# Sequence edits and predicted binding of a nanobody against an SRPBCC domain-containing protein

The target was an SRPBCC domain-containing protein, possibly one domain of a longer sequence; this fold is known for enclosing a hydrophobic cavity.

Target sequence: MTVISTTPDREKLEMTVVAEFDASVDQVWQVWEDPRKLEKWWGPPTWPATFTTFEFTEGGKAEYHMTGPEGEKAPGYWRFEAIEENRRIRLLDGFATEDGSPNDQMPNMVMEMTLDEAGGKTKMTTVTKFNSLEELEQLLEMGMDEGMTLAMGQIDDLL

Starting nanobody (VHH) sequence: EVQLVESGGGLVQAGGSLGLSCSASGLRIKYYDMGWYRQAPGKQREFVARIDPFGQTFYADTVKGRFTISRDNAKNTVYLQMNSLKPEDTAVYYCSSERMFDEEYWGQGTLVTVSS

Structure prediction before any mutation:
């Protein structure tokens, strides 16, 4: 029961995922700030992530790749735009070329994660902003909401 | 009902080329990873190539540089262009489709024979 809801908003071009954890804000924050923990949940179980660069500071970058069941490598990147310890991360998430640089031919999106403590639990809200309705609908039809739910469901094992 | 139908298989001499196609019905490939696998007699099915909905391609090391996967979403068809064929490429080639977390579909296969 980690993910409570996934809600697309076609007018704002957003998808909101709300998850709740029986853990402290600091514990949930660590699954984002520690790349060895992040690798264990960033990506569905069949496509695990490997982070090769992780500069966890405002303006810093992350470089990663997802490894598919046949050994496929799908490179991606983050650019951290805001980091407020134990409370909020805003990042640009996109596809990369093989050398780790942004692939301008592929879509990107802005993700904003926030943590709130209530009743001894932590609520994690992740809002993803898309660049067009077409991209939002494409990703929904590909199963992005199910994928985010499965990925975030892996967080419980790290707390 | 989802169906994937491969075509284009046949006999070709080593060093030659052959193009395979896979027509899909009952799903829109635009939302699926599409792939090719192959199975030689007496061997396990092995991965050949995959193309995701955004056009990213992935290849087994044994075919990289020789095979090209592509998709035409308007025709609901995926292709495998095979160049510089070798006798070890002889196999039944299967088309596959997969959406990340649930449905996996397979075609019946098309035989490719590469003679020396």

Residues were numbered sequentially along each chain, not by an antibody numbering scheme. Every structure and every binding outcome described here was computed by a structure prediction model; none was measured in an experiment.

In the starting model, the binder used all three CDR loops and part of its framework. In CDR1, the backbone of Lys30 hydrogen-bonded to target Gln138, and Tyr31 lay against target Gln138 and Glu141. In CDR2, Arg50 formed a salt bridge with target Glu72, Phe58 covered target Glu72, Lys73 and Ala74, and Phe54 sat among target Phe95, Met106, Pro107, Gln138, Leu139 and Met142. In CDR3, Arg99 reached the helix carrying target Glu141 and Met142, Phe101 rested near target Pro44 and Leu150, and Asp102 lay close to target Glu146, which has the same charge. Framework residues Tyr37 and Phe47 both met target Glu70. The site was therefore greasy in places and rich in acidic residues.

Each candidate below was built from the incumbent, the best design up to that point.

## 1. Arg50Tyr/Arg99Gly

This candidate changed two arginines. In the starting design, Arg50 in CDR2 paired with target Glu72 through a salt bridge, while the side chain of Arg99 in CDR3 hydrogen-bonded to the backbone of target Glu141 and rested on target Met142. The candidate ranked far lower in predicted binding, and the starting design stayed the incumbent. Neither new residue had a reliably modelled position. Losing two positive charges beside an acidic surface probably contributed, although the edits could not be separated.

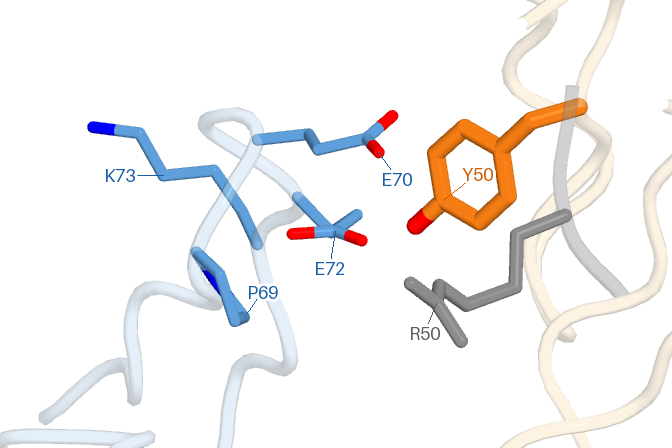
Close-up of Arg50Tyr, with the old side chain in gray, the new one in orange and target Pro69, Glu70, Glu72 and Lys73 in blue. Dashes in these pictures mark polar contacts in a single prediction; a bond that most other predictions lack is treated as absent in the text.

## 2. Phe58Tyr

Phe58, at the end of CDR2, covered target Glu72, Lys73 and Ala74. The edit kept the aromatic ring and added a hydroxyl group. The modelled interaction got weaker, so the edit was not carried forward. Tyr58 still touched target Glu72 but no longer met Lys73 or Ala74. The added polar group was possibly a poor fit for this packed spot.

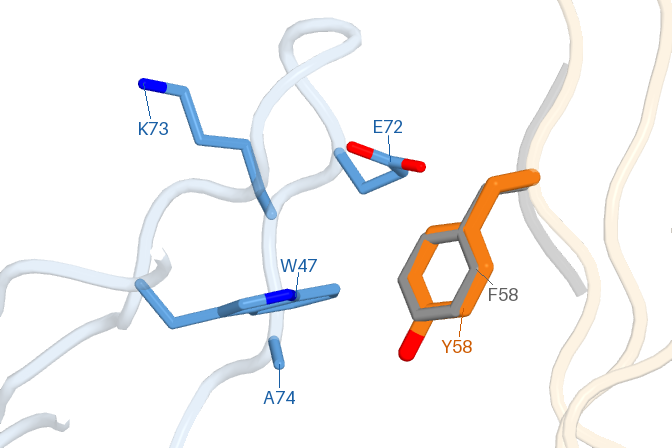
Close-up of Phe58Tyr beside target Trp47, Glu72, Lys73 and Ala74.

## 3. Met100Leu/Phe101Tyr/Asp102Ile

Three neighboring CDR3 residues changed together. Met100 had touched target Pro44; Phe101 had rested on target Pro44, Glu146, Gly147 and Leu150; and Asp102 had sat near the like-charged target Glu146. This candidate ranked higher than the starting design and became the incumbent, with all three edits carried forward. Leu100 now lay against target Gly143, Tyr101 against target Pro69, and Ile102 against target Glu146. Removing the clash of like charges at position 102 may have helped, but the trial did not isolate it from the other two edits.

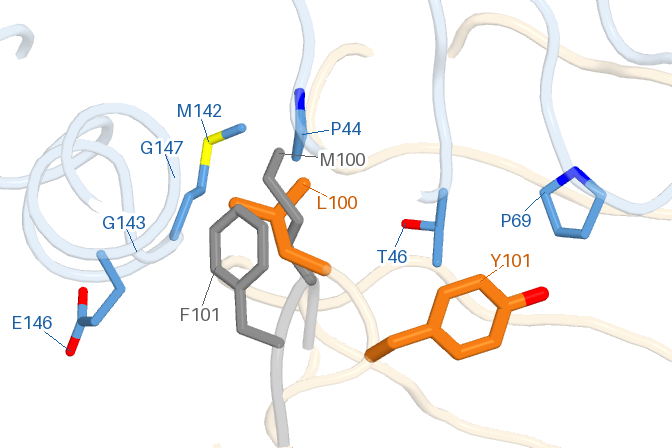
Close-up of Phe101Tyr and Met100Leu beside target Pro44, Thr46, Pro69, Met142, Gly143, Glu146 and Gly147.

## 4. Asp33Ala

Asp33, in CDR1, had no lasting contact with the target in the incumbent. Replacing it with alanine removed a negative charge and most of the side chain. The predicted ranking fell, and Asp33 was retained. Ala33 made no steady contact either; the one recorded loss was between binder Phe54 and target Leu139. The contacts at position 33 did not explain the result, though an indirect effect on the binder's own loops was possible.

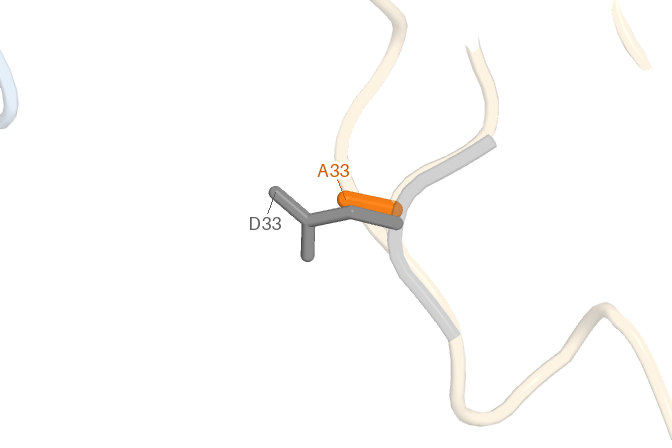
Close-up of Asp33Ala, with no target residue close enough to be drawn.

## 5. Arg99Lys

This edit exchanged one positively charged side chain for another in CDR3. Arg99 had hydrogen-bonded through its side chain to the backbone of target Glu141 and had rested on target Met142. The modelled interaction got stronger, and Lys99 entered the incumbent. Lys99 kept both of those contacts. Nearby, the backbone of Leu100 gained a hydrogen bond to target Thr46, and Tyr101 gained both packing and a hydrogen bond with target Glu72. Since the charge was unchanged, the benefit probably came from these neighboring contacts.

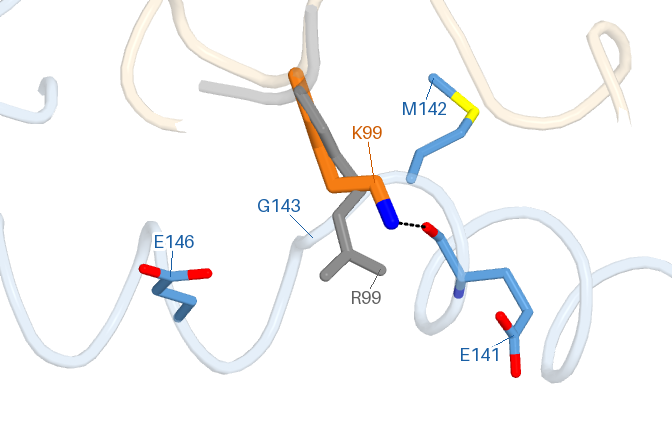
Close-up of Arg99Lys beside target Glu141, Met142, Gly143 and Glu146.

## 6. Asp52Glu/Pro53Tyr/Phe54Ser

Three consecutive CDR2 residues were replaced. Asp52 had only grazed target Met106, Pro53 had rested on target Met142, and Phe54 had filled the space between target Phe95, Met106, Pro107, Gln138, Leu139 and Met142. The candidate ranked far lower, leaving the incumbent unchanged. The model gave no trustworthy placement for the new residues. Loss of the large aromatic group at position 54 was a plausible contributor, but the combined edit could not prove it.

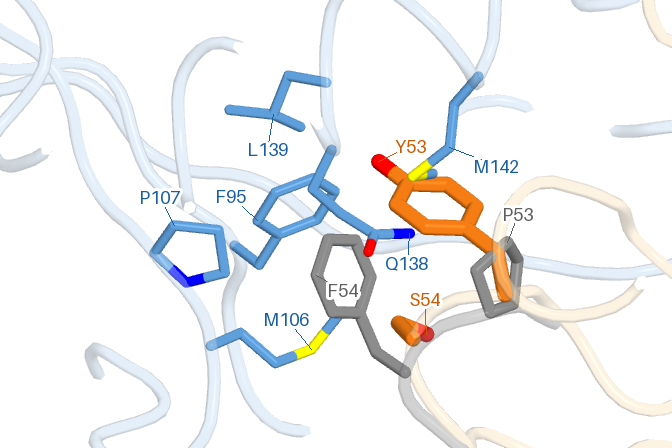
Close-up of Phe54Ser and Pro53Tyr, with the variant laid onto the earlier design's pose, beside target Phe95, Met106, Pro107, Gln138, Leu139 and Met142.

## 7. Phe54Gln

Here Phe54 changed alone. In the incumbent its ring touched target Phe95, Met106, Pro107, Gln138, Leu139 and Met142, a mostly hydrophobic group. The edit substituted a polar, non-aromatic side chain. Predicted binding became much weaker, and Phe54 was kept. Gln54 had no dependable modelled position. The likely reason was that glutamine could not replace the ring's hydrophobic contacts.

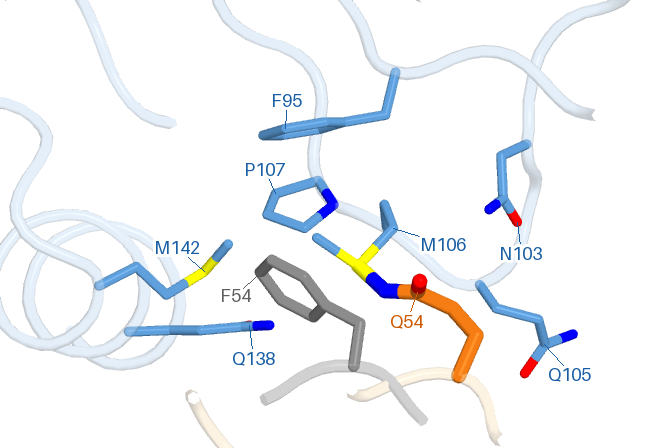
Close-up of Phe54Gln beside target Phe95, Asn103, Gln105, Met106, Pro107, Gln138 and Met142.

## 8. Pro53Phe/Ile102Pro

This candidate paired a CDR2 edit with a CDR3 edit. Pro53 had rested on target Met142, and Ile102 by now lay against target Leu150. The modelled interaction got far weaker, so neither edit was adopted. No confident position emerged for Phe53 or Pro102. The first edit added bulk and the second stiffened the backbone; either could have disturbed the fit, and the trial did not say which mattered.

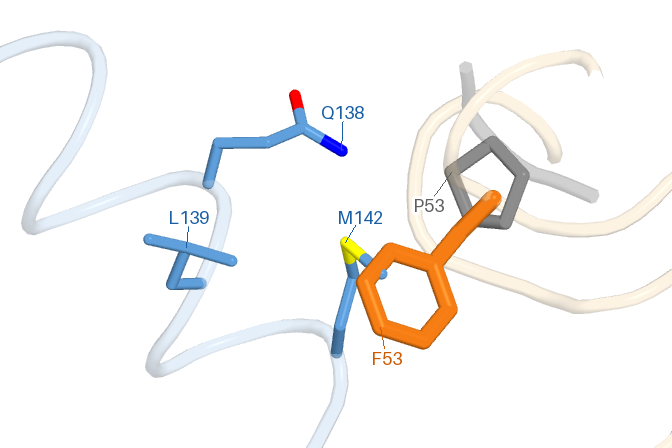
Close-up of Pro53Phe, with the variant laid onto the earlier design's pose, beside target Gln138, Leu139 and Met142.

## 9. Lys99Leu

Lys99 in CDR3 hydrogen-bonded through its side chain to the backbone of target Glu141 and also touched target Met142. Leucine kept a hydrophobic side chain but removed the charge and any side-chain hydrogen bond. The candidate fell far below the incumbent, which kept Lys99. The model could not place Leu99 with confidence. Leucine's inability to hydrogen-bond or to offer positive charge near the acidic helix probably accounted for much of the drop.

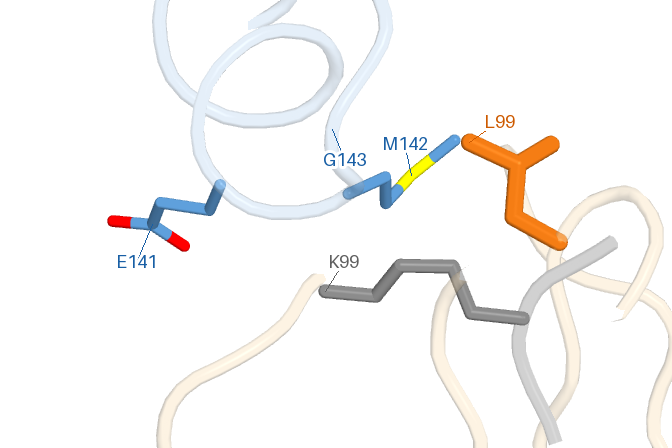
Close-up of Lys99Leu beside target Glu141, Met142 and Gly143.

## 10. Lys99Arg/Leu100Gly

The first edit restored the original arginine at position 99, and the second stripped the side chain from position 100. Lys99 had bonded to the backbone of target Glu141 and rested on Met142, while the backbone of Leu100 had hydrogen-bonded to target Thr46. The ranking was far lower, and both edits were dropped. Arg99 kept the earlier contacts and also touched the Glu141 side of the helix. Gly100, however, bonded backbone to backbone with target Met142, and Tyr101 left target Thr46, Pro69 and its Glu72 hydrogen bond for Pro44 and Gly147. The flexibility of glycine may have let the loop move, though the paired edits left this uncertain.

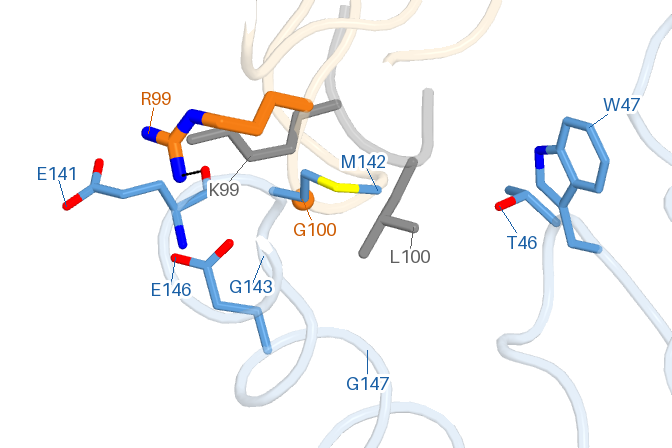
Close-up of Lys99Arg and Leu100Gly beside target Thr46, Trp47, Glu141, Met142, Gly143, Glu146 and Gly147.

## 11. Tyr31Arg/Arg50Ser/Tyr101Arg

One residue in each CDR changed. Tyr31 had covered target Gln138 and Glu141; Arg50 had held its salt bridge with target Glu72; and Tyr101 had touched target Thr46, Trp47, Pro69 and Glu72, with a hydrogen bond to the last. Predicted binding was much weaker, and the incumbent stood. None of the three replacements settled into a reliable position. The loss of two aromatic rings and an existing salt bridge offered a reasonable explanation, but no single edit could be blamed.

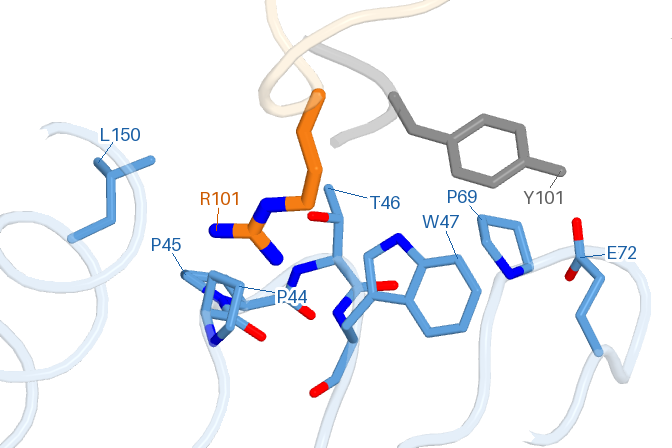
Close-up of Tyr101Arg, with the variant laid onto the earlier design's pose, beside target Pro44, Pro45, Thr46, Trp47, Pro69, Glu72 and Leu150.

## 12. Gln56Asp

Gln56, in CDR2, lay against target Met106. The edit replaced its neutral amide with a shorter, negatively charged side chain. The candidate ranked far lower, and Gln56 remained. Asp56 had no position that the model supported with confidence. A negative charge was probably unwelcome next to a hydrophobic methionine on a largely acidic target surface.

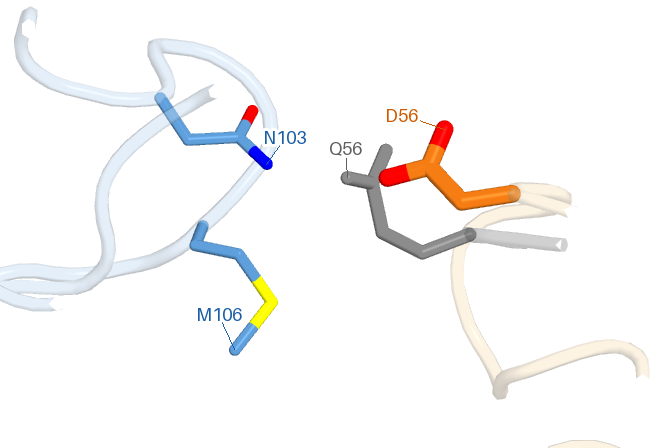
Close-up of Gln56Asp beside target Asn103 and Met106.

## 13. Phe58Leu

In the incumbent, Phe58 touched target Glu72 and Lys73. Leucine preserved the hydrophobic character but not the aromatic ring. The modelled interaction got far weaker, and the edit was rejected. The binder shifted on the target: Leu58 met target Glu98, Tyr37 exchanged its hydrogen bond to target Glu70 for one to Glu72, and Arg50 no longer packed against Glu72. The smaller, non-aromatic side chain probably failed to hold the original placement.

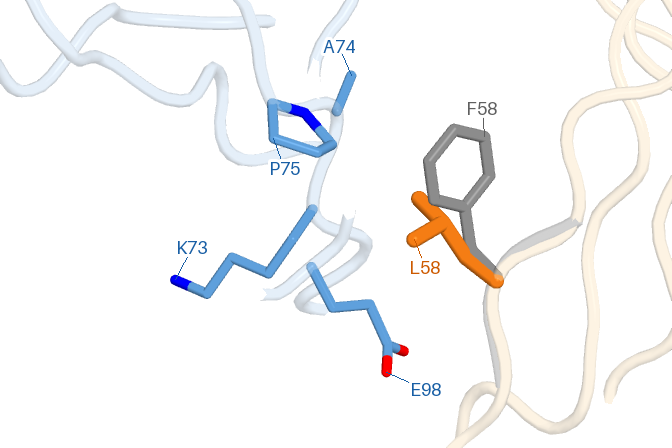
Close-up of Phe58Leu, with the old binder laid onto the new pose, beside target Lys73, Ala74, Pro75 and Glu98.

## 14. Phe58Leu/Lys99Arg

This candidate joined the preceding leucine edit to arginine at position 99. Phe58 had touched target Glu72 and Lys73; Lys99 had engaged the backbone of target Glu141 and the side of Met142. Its predicted rank was again far below the incumbent's, and nothing was carried forward. Arg99 kept the old contacts and added a salt bridge with target Glu146, while framework Arg45 formed another with Glu70. Even so, the binder shifted and Arg50 lost its packing on Glu72. The new charge pairs apparently did not make up for the displaced interface.

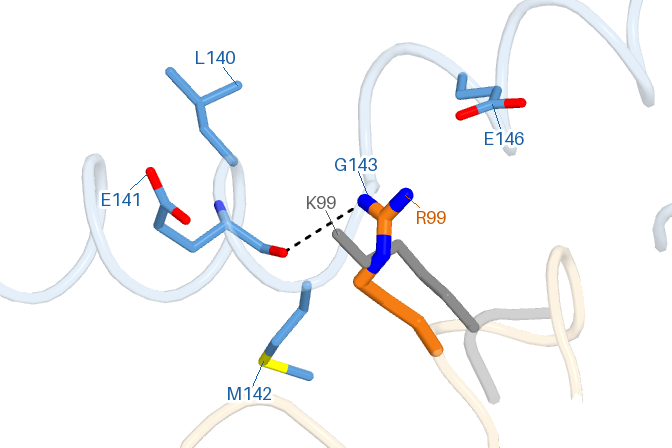
Close-up of Lys99Arg beside target Leu140, Glu141, Met142, Gly143 and Glu146.

## 15. Tyr101Phe/Ile102Val

These edits made small reductions in CDR3: one removed a hydroxyl group, the other shortened a hydrophobic side chain. Tyr101 had touched target Thr46, Trp47, Pro69 and Glu72 and hydrogen-bonded to Glu72; Ile102 had lain against target Leu150. The candidate ranked lower, and the incumbent kept both original residues. Phe101 retained only Thr46 and Trp47, Val102 had no steady contact, and the backbone bond from Leu100 to Thr46 disappeared. Phenylalanine could not make the hydrogen bond to Glu72, a likely but unisolated part of the loss.

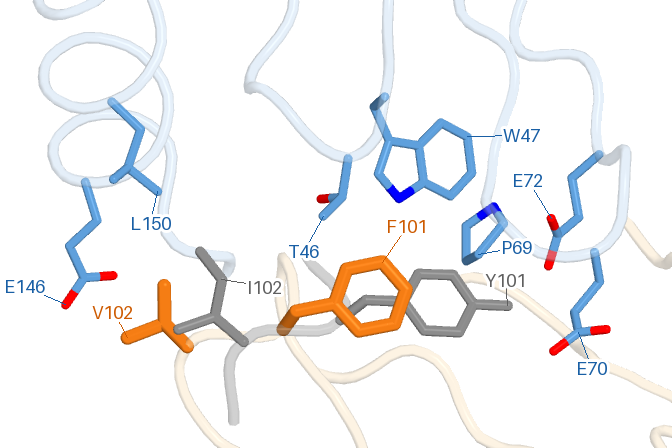
Close-up of Tyr101Phe and Ile102Val beside target Thr46, Trp47, Pro69, Glu70, Glu72, Glu146 and Leu150.

## 16. Phe54Leu

Phe54 still occupied the hydrophobic cluster of target Phe95, Met106, Pro107, Leu139 and Met142, along with Gln138. Leucine was also hydrophobic, but smaller and without a ring. The modelled interaction got much weaker, and Phe54 stayed. No reliable position was found for Leu54. Hydrophobicity alone seemed insufficient here; the size and flat shape of the aromatic ring probably mattered too.

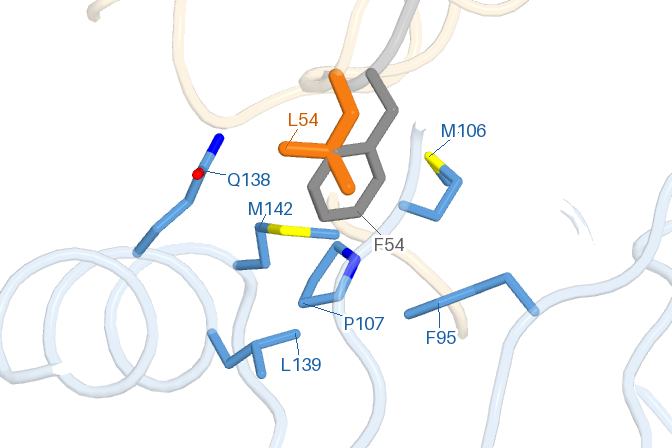
Close-up of Phe54Leu beside target Phe95, Met106, Pro107, Gln138, Leu139 and Met142.

## 17. Gln56Arg/Glu98Asp

Gln56 rested on target Met106, whereas Glu98, in CDR3, had no steady target contact. The first edit introduced a long, positively charged side chain; the second shortened an acidic one. This candidate ranked higher, and both edits joined the incumbent. Arg56 still lay against Met106, Asp98 remained without a steady contact, and Lys99 additionally packed against target Glu141. Extra positive charge facing an acidic target may have helped, but the contributions of the two edits were not separated.

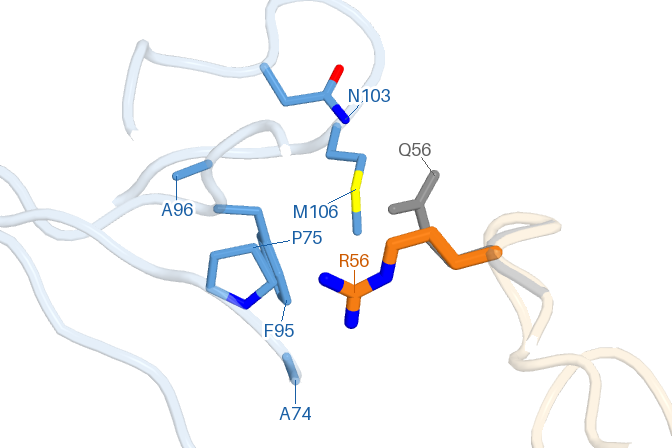
Close-up of Gln56Arg beside target Ala74, Pro75, Phe95, Ala96, Asn103 and Met106.

## 18. Lys30His/Tyr31Asn/Tyr101Leu

Two CDR1 edits were combined with one in CDR3. The backbone of Lys30 had hydrogen-bonded to target Gln138, Tyr31 had covered target Gln138 and Glu141, and Tyr101 had touched target Thr46, Trp47, Pro69 and Glu72 while hydrogen-bonding to Glu72. The predicted ranking dropped far below the incumbent, and all three edits were discarded. The model placed none of the new side chains reliably. Losing two tyrosines, with their rings and hydroxyl groups, was a probable cause, although the edits were not tested apart.

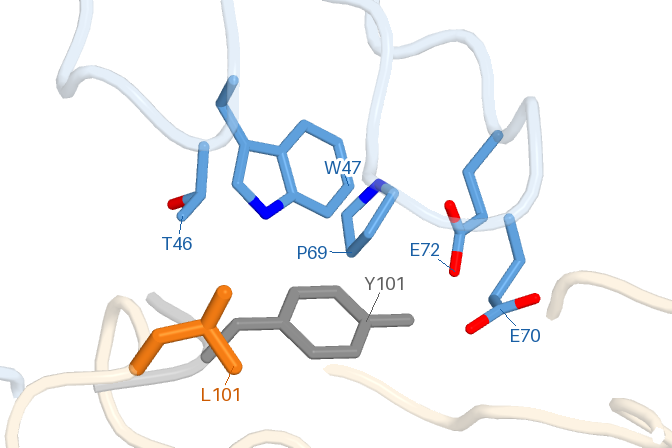
Close-up of Tyr101Leu beside target Thr46, Trp47, Pro69, Glu70 and Glu72.

## Final design

The overall best was the candidate carrying Gln56Arg/Glu98Asp on top of Arg99Lys and Met100Leu/Phe101Tyr/Asp102Ile. It ranked far higher than the starting design, and its interface was modelled with confidence.

Final nanobody sequence: EVQLVESGGGLVQAGGSLGLSCSASGLRIKYYDMGWYRQAPGKQREFVARIDPFGRTFYADTVKGRFTISRDNAKNTVYLQMNSLKPEDTAVYYCSSDKLYIEEYWGQGTLVTVSS

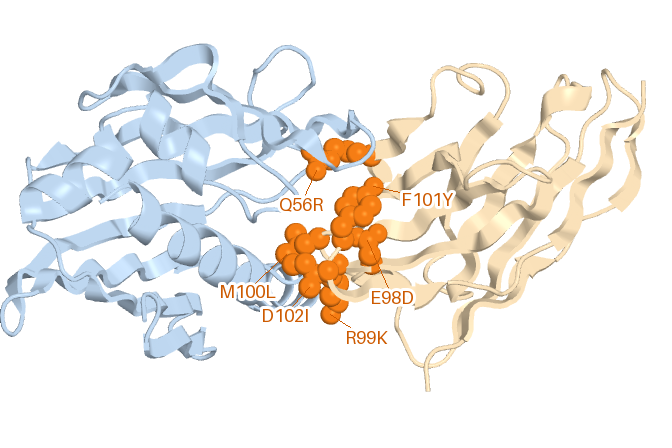
The whole final complex, with the target in pale blue, the binder in pale orange and the side chains that differ from the start as orange spheres.

## What this target wants from a binder

The predictions favored a large aromatic anchor in CDR2. Phe54 filled the cluster around target Phe95, Met106, Pro107 and Met142, and neither glutamine nor leucine could replace it alone. Phe58 was also best left as phenylalanine: tyrosine weakened the modelled interaction, and leucine weakened it far more and shifted the binder.

Positive charge suited the acidic parts of the site. At position 99, lysine was predicted to be better than arginine, and leucine did badly. Arg50 paired with target Glu72 in the final model, and both candidates that removed it ranked far lower, though always with other edits present. At position 56, aspartate was clearly unfavorable; arginine appeared in a better candidate, but alongside Glu98Asp.

In CDR3, the predictions favored Leu100, Tyr101 and Ile102 as a group. Tyr101 combined ring contacts with a hydrogen bond to target Glu72, and Ile102 offered a hydrophobic surface to Leu150 in place of an acid near Glu146. Every later change at these three positions accompanied a lower rank, but always in combination, so their separate value remained uncertain. The same caution applied to Tyr31 and Pro53, whose replacements failed only in company. Asp33 deserved to be kept despite lacking a steady target contact, since alanine alone lowered the rank.

Overall, the predictions favored keeping the aromatic anchors, placing positive charge opposite the target's glutamates, and avoiding small or polar replacements at Phe54 and new negative charge near Met106.